A nanobody against a bacterial DUF59 domain-containing protein

A tyrosine on one of the target's strands marked the binding site, lying against side chains from both CDR2 and CDR3 of the starting nanobody. The target was a bacterial DUF59 domain-containing protein. All structures and outcomes below were computed, and none was tested experimentally.

Target sequence: MNRGAPGQAGAAPAEKSESSGPDLSKLPKDEQGNPRDLTVPEAKQLKEGVIDCLRTIYDPEIPVNVYELGLIYNVSVGMKGEVHVKMTLTSPACPVAGTLPGEVEHKIKQLEHVTSAKVELVWSPQWTKDMMSEAAKLELNVF

Starting nanobody: QVQLQESGGGLVQPGGSLRLSCAASGTEVETRFMGWYRQAPGKERELVASIFLNGSTKYAESVEGRFTISRDNVKNTLYLQMNSLKPEDTAMYYCRDIISDSWGQGTQVTVSS

Co-folded model of the target and the binder:
Amino acid sequence: MNRGAPGQAGAAPAEKSESSGPDLSKLPKDEQGNPRDLTVPEAKQLKEGVIDCLRTIYDPEIPVNVYELGLIYNVSVGMKGEVHVKMTLTSPACPVAGTLPGEVEHKIKQLEHVTSAKVELVWSPQWTKDMMSEAAKLELNVF
Amino acid sequence: QVQLQESGGGLVQPGGSLRLSCAASGTEVETRFMGWYRQAPGKERELVASIFLNGSTKYAESVEGRFTISRDNVKNTLYLQMNSLKPEDTAMYYCRDIISDSWGQGTQVTVSS
């Protein structure tokens, strides 16, 4: 049946790229046991959970979590549990540039109702210490 | 898809106050890097104030202590409280989602000398 789903894979073939699409089995279930979209309050709660998760992840050089440090530039949560985070690093030359975004992506993907997680590394605007929260500035004694 | 609509501009005497509002749709101000910019006649657009996702704020030196950026996450609205206004604050004021580079249409602030 090529028509309704070209690349309908099923069967045979095999093919095609591996699925990297959202894991809809992570969504809440309706009365019949089928996955359903998040409600608006549920999506807001998930976004709060994502932010809480980011507060548990620390920069390897600076003893402050990535959220309070100001490395997170954007958090988006979709009604099907898709999470997209844009983040930066304290320096483009940071030797852990290849590992921190992956750690963030991995931890977010473990959250309840997250069907997919994507972390995009961005460099503009460049991070500055002014992006640290007031609490982080006080903890680090930064003027 | 992101839409930003400013309001609250107007004509005010020096020393007066105004509060600008930026209603957002297609985005959530709580989780976005947002800013207010202004452009006076014949000048380039300049950053006035910004608010980061974690709540940290930054101000242009010319407005620090007089202007306050804030947000109301329930109303999905960004604010700029402008106190002690001066003639040099006269400009078109714009709301911006800094990362997506989305801009509002602007609201005029005129401080009469």

Residues were numbered sequentially along each chain, without an antibody numbering scheme. Each round made one mutation in the parent, the best nanobody up to that point.

1. S56N altered a CDR2 serine that hydrogen-bonded to the backbone of target Met131. The variant was predicted to bind more weakly and was dropped. Asn56 bonded to the backbone of target Asp130 instead, and nanobody Phe33 and Phe52 lost contact with Met131, suggesting that the longer side chain disturbed the packing there.

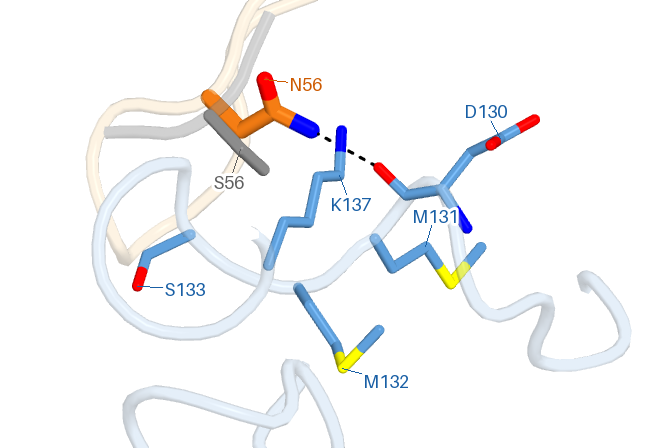
S56N near target Asp130 and Met131, with the old side chain gray, the new one orange and target residues blue. These views use one predicted model apiece and draw its polar contacts as dashes; some don't hold up in repeat predictions, and the text doesn't count them.

2. I99L replaced a CDR3 isoleucine resting on target Tyr73. The modelled interaction got weaker, so Ile99 stayed. Leucine reached target Tyr73, Asn74 and Lys86, but nanobody Arg32 lost its hydrogen bond to Asn74 and Phe33 left Met131. With gains and losses mixed, the contacts offered no clear explanation.

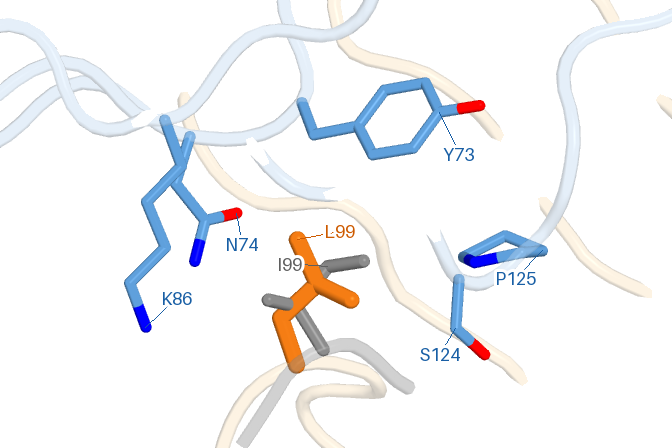
I99L with target Tyr73, Asn74 and Lys86.

3. E30Q neutralized a CDR1 glutamate that had no persistent contact with the target. This gave a much poorer predicted binder, which was discarded. Gln30 only grazed target Tyr67. Losing a negative charge near target Lys47 may have mattered, although the contacts did not account for so large an effect.

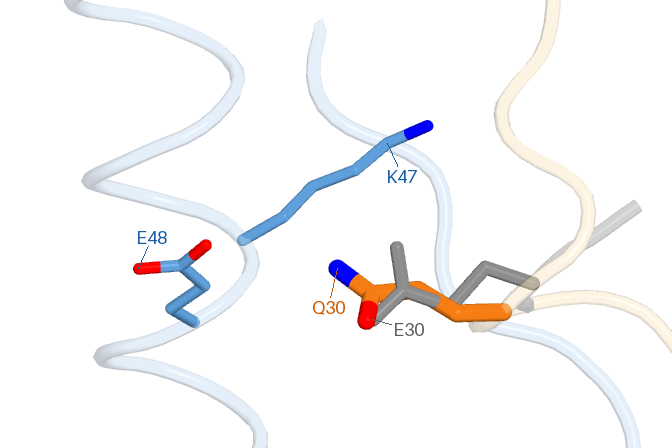
E30Q with target Lys47 and Glu48.

4. N54G removed a CDR2 side chain that hydrogen-bonded to the backbone of target Tyr67, Glu68 and Met131 and lay against Tyr67 and Ser133. The mutation was predicted to destabilize the complex severely and was rejected. The variant could not be placed reliably on the target, probably because the asparagine had anchored the loop between two separate stretches of the target chain.

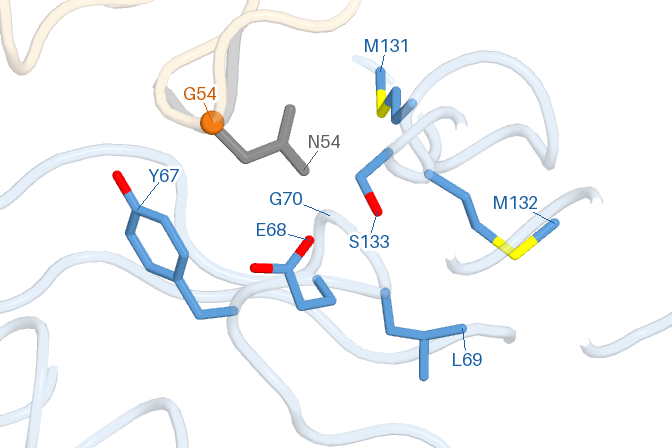
N54G with target Tyr67, Glu68, Met131 and Ser133.

5. F52W enlarged a CDR2 ring that contacted target Gly70, Ile72, Tyr73 and Met131. Predicted binding was far weaker, and the parent was kept. Tryptophan held on to Tyr73 and Met131 alone, suggesting that it was too bulky to settle beside Gly70 and Ile72.

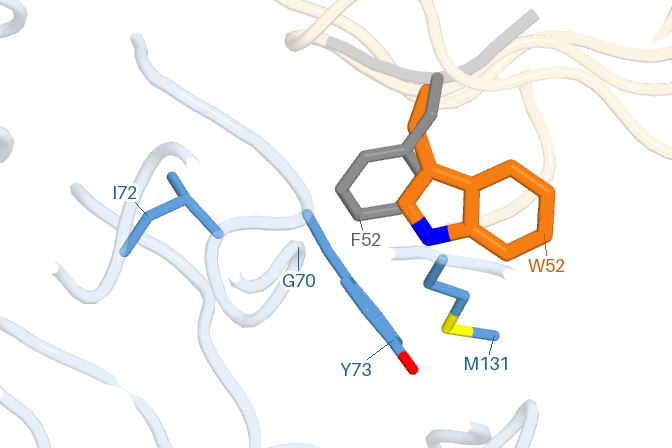
F52W with target Gly70, Ile72, Tyr73 and Met131.

6. R32H exchanged a CDR1 arginine that lay against target Asn74 and hydrogen-bonded to it. The variant was predicted to bind more tightly and became the parent. His32 packed on target Asn74 and Ser76 and hydrogen-bonded to Ser76, while the backbone of nanobody Phe33 gained hydrogen bonds to Tyr73 and Asn74. The compact ring probably let CDR1 pair more closely with the target strand.

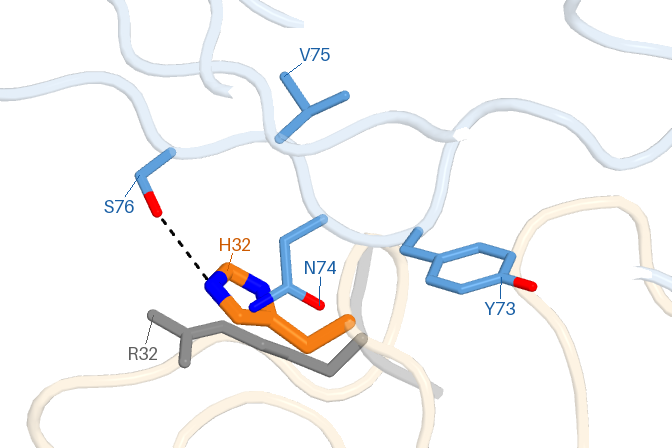
R32H with target Tyr73, Asn74, Val75 and Ser76.

7. K58N changed a CDR2 lysine with no lasting target contact. The modelled interaction was essentially unchanged, and Lys58 was retained. Asparagine did not engage the target either, consistent with a peripheral position.

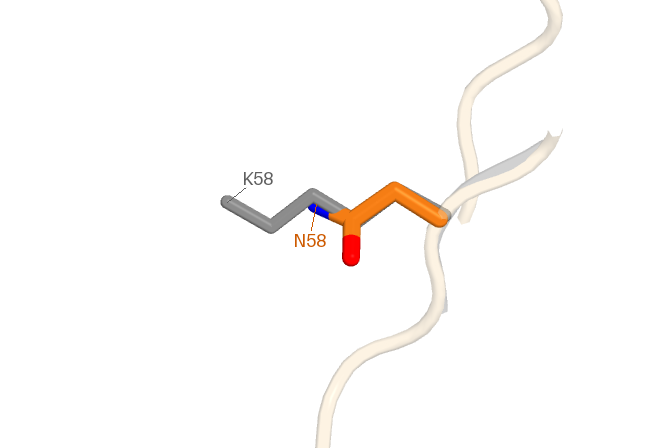
K58N, with no target residue close enough to be drawn.

8. F33I replaced a CDR1 ring that touched target Pro125 and Met131, at a position whose backbone bonded to Tyr73 and Asn74. The result was a comparable predicted binder and was not adopted. Ile33 kept the backbone pairing with Tyr73 and packed on that residue, but left Pro125 and Met131 and lost the bond to Asn74. These changes may have offset one another.

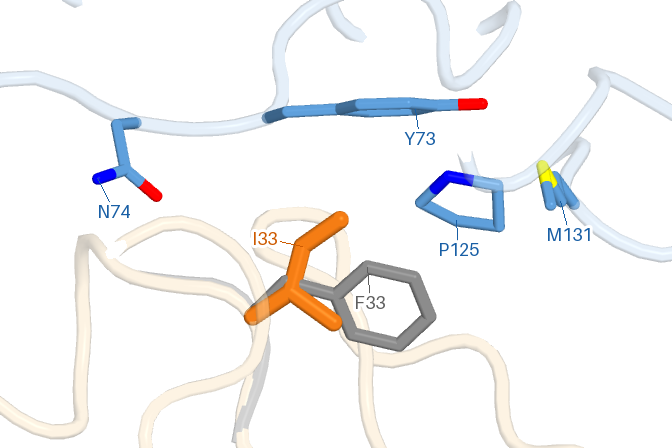
F33I with target Tyr73, Asn74, Pro125 and Met131.

9. F52D put a small acid in place of the CDR2 ring, which in this parent contacted target Gly70, Ile72 and Tyr73. Predicted binding hardly moved, so Phe52 remained. Asp52 merely brushed target Met131, while nanobody Phe33 came to rest on Tyr73 and Thr31 gained a hydrogen bond to Lys47. Such compensation could explain why removing the ring was tolerated when enlarging it, in an earlier parent, was not.

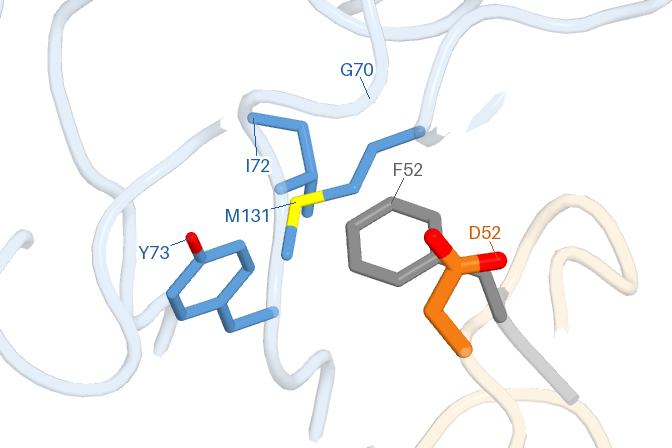
F52D with target Gly70, Ile72, Tyr73 and Met131.

10. N54D turned the CDR2 amide that bonded to the backbone of target Tyr67, Glu68 and Met131 into a carboxylate. The modelled interaction became much weaker, and the variant was set aside. As with glycine, no dependable binding arrangement emerged. Aspartate matches asparagine in size but cannot donate hydrogen bonds to backbone carbonyls, which pointed to the amide NH2 as the likely requirement.

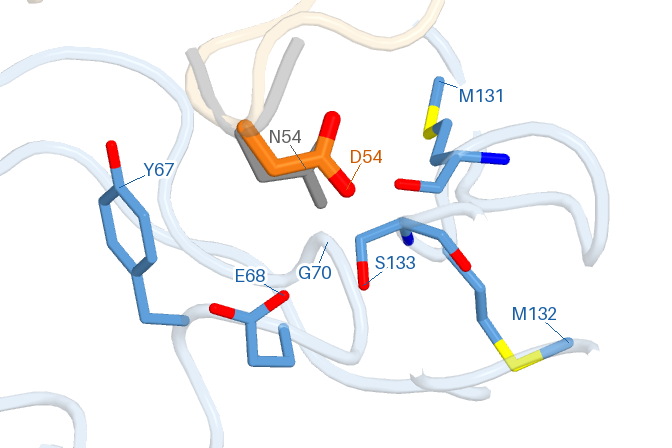
N54D laid onto the parent's pose, with target Tyr67, Glu68, Met131 and Ser133.

11. E30G removed the CDR1 glutamate, which in the current parent formed a salt bridge with target Lys47. The variant was a poorer predicted binder and was not kept. Glycine made no sustained contact, and nanobody His32 stopped packing on target Ser76. Together with the glutamine result, this suggested that negative charge was useful here.

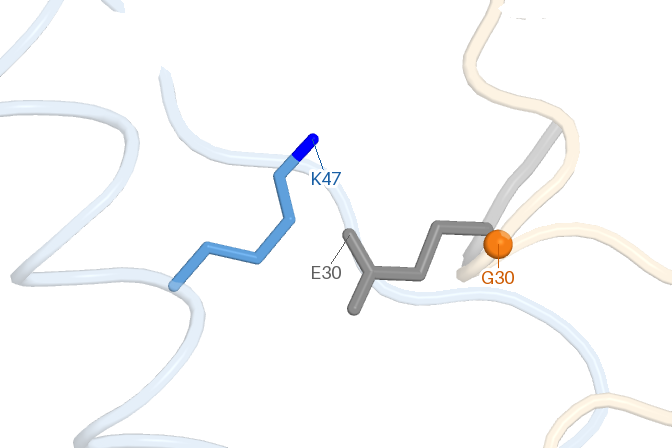
E30G with target Lys47.

12. S100D introduced an acid at a CDR3 serine that had no regular contact with the target. The mutation was predicted to stabilize the complex and was carried forward. Asp100 formed a salt bridge with target Lys86 and a hydrogen bond to Asn74, and nanobody His32 gained hydrogen bonds to Asn74 and the Val75 backbone. The gain probably came from extending the polar network across these target strands.

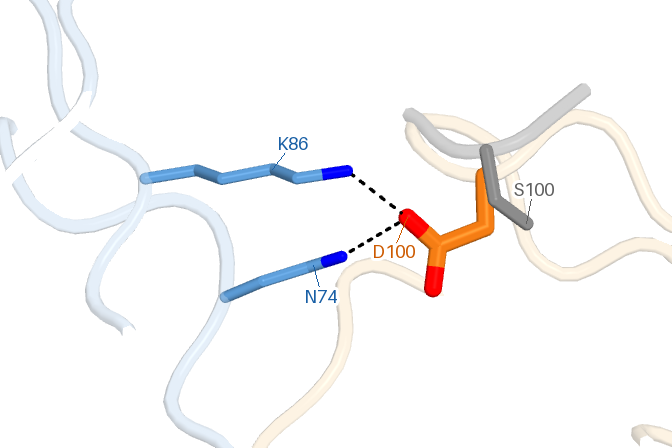
S100D with target Asn74 and Lys86.

13. I99A shortened the CDR3 isoleucine, by then in contact with target Tyr73 and Asn74. The variant was predicted to bind about as well as the parent, which was retained. Alanine still touched Tyr73, and its backbone bonded to target Lys86, while nanobody Phe33 gained packing on Tyr73 and Met131. Bulk at position 99 therefore seemed unnecessary.

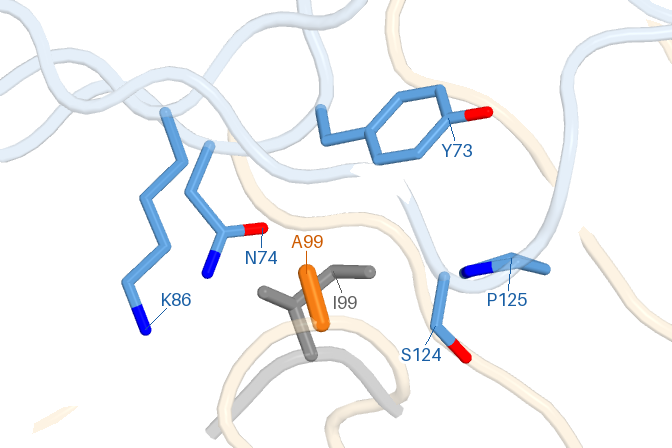
I99A with target Tyr73, Asn74 and Lys86.

14. F33L replaced the CDR1 phenylalanine, which packed on target Pro125 and bonded through its backbone to Tyr73 and Asn74. The modelled interaction got stronger, making this the new parent. Leu33 preserved those contacts and added packing on Tyr73, while nanobody Ser56 and Lys58 settled against target Met131. Leucine, branched farther from the backbone than isoleucine, apparently could span Tyr73 and Pro125 without upsetting the strand pairing.

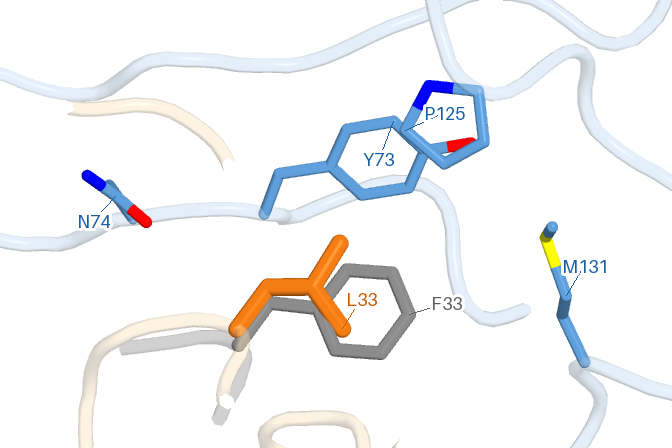
F33L with target Tyr73, Asn74, Pro125 and Met131.

15. D100N neutralized the CDR3 aspartate that bonded to target Asn74 and formed a salt bridge with Lys86. No appreciable change in binding was predicted, and Asp100 stayed. Asn100 hydrogen-bonded to Lys86, so a polar group able to reach the lysine may have mattered more than the charge itself.

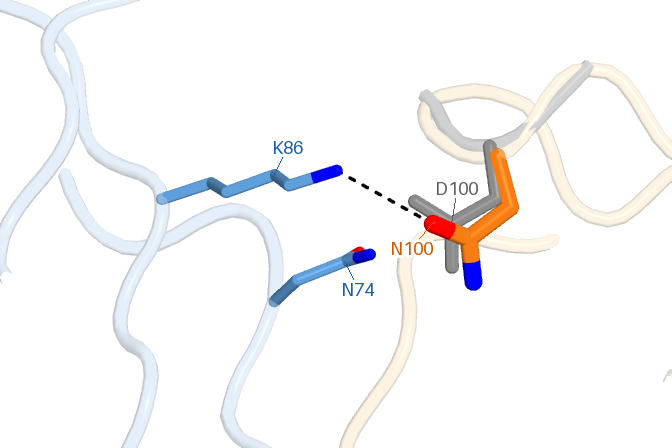
D100N with target Asn74 and Lys86.

16. G26W added a large ring at a CDR1 glycine that did not stay in contact with the target. The predicted stability of the complex was much the same, and the mutation was left out. Trp26 found no steady partner either, presumably lying outside the interface.

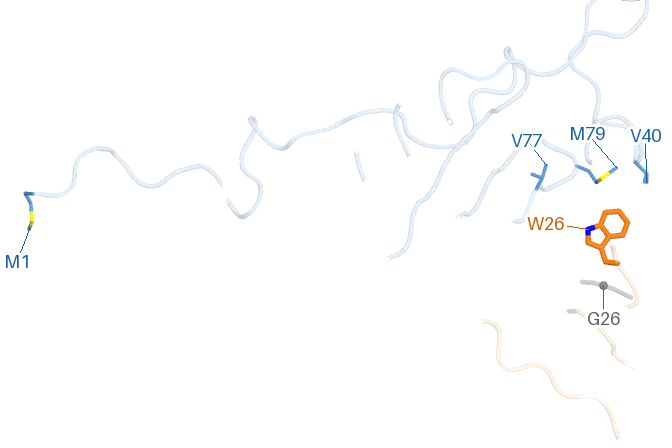
G26W with target Met1, Val40, Val77 and Met79.

The best design came from round 14 and carried R32H, F33L and S100D. It was predicted to bind far more tightly than the starting nanobody, with a confidently modelled interface.

Final nanobody: QVQLQESGGGLVQPGGSLRLSCAASGTEVETHLMGWYRQAPGKERELVASIFLNGSTKYAESVEGRFTISRDNVKNTLYLQMNSLKPEDTAMYYCRDIIDDSWGQGTQVTVSS

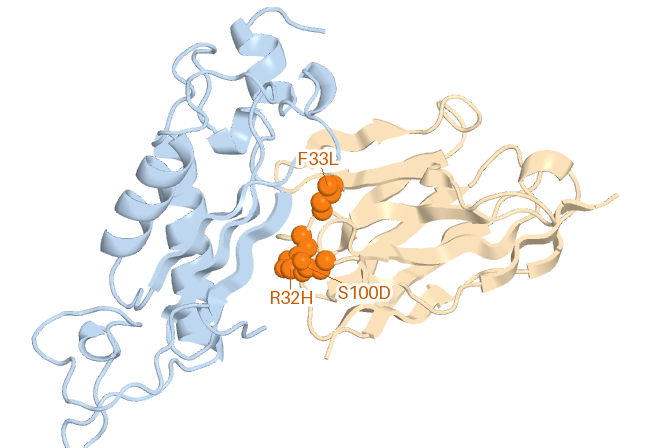
The final complex, with the target pale blue, the nanobody pale orange and side chains that differ from the start as orange spheres.

Overall, the predictions favored a nanobody that paired CDR1 with the target strand from Tyr73 to Ser76 and anchored CDR2 between target Tyr67 and Met131. In CDR1, this meant Thr31 bonding to target Val75, a compact polar ring at position 32 for Asn74 and Ser76, and leucine at 33 against Tyr73 and Pro125. Glutamates at 28 and 30 suited the surroundings of target Lys47. In CDR2, Leu53 covered target Tyr67 and Ile72 to Asn74, while the Asn54 amide and the small Ser56 hydroxyl bonded to the target backbone. In CDR3, isoleucine or alanine at 99 served against target Tyr73, and aspartate or asparagine at 100 reached Lys86. The predictions argued most strongly against replacing Asn54, putting tryptophan at 52 or neutralizing Glu30, and also disfavored asparagine at 56 and leucine at 99.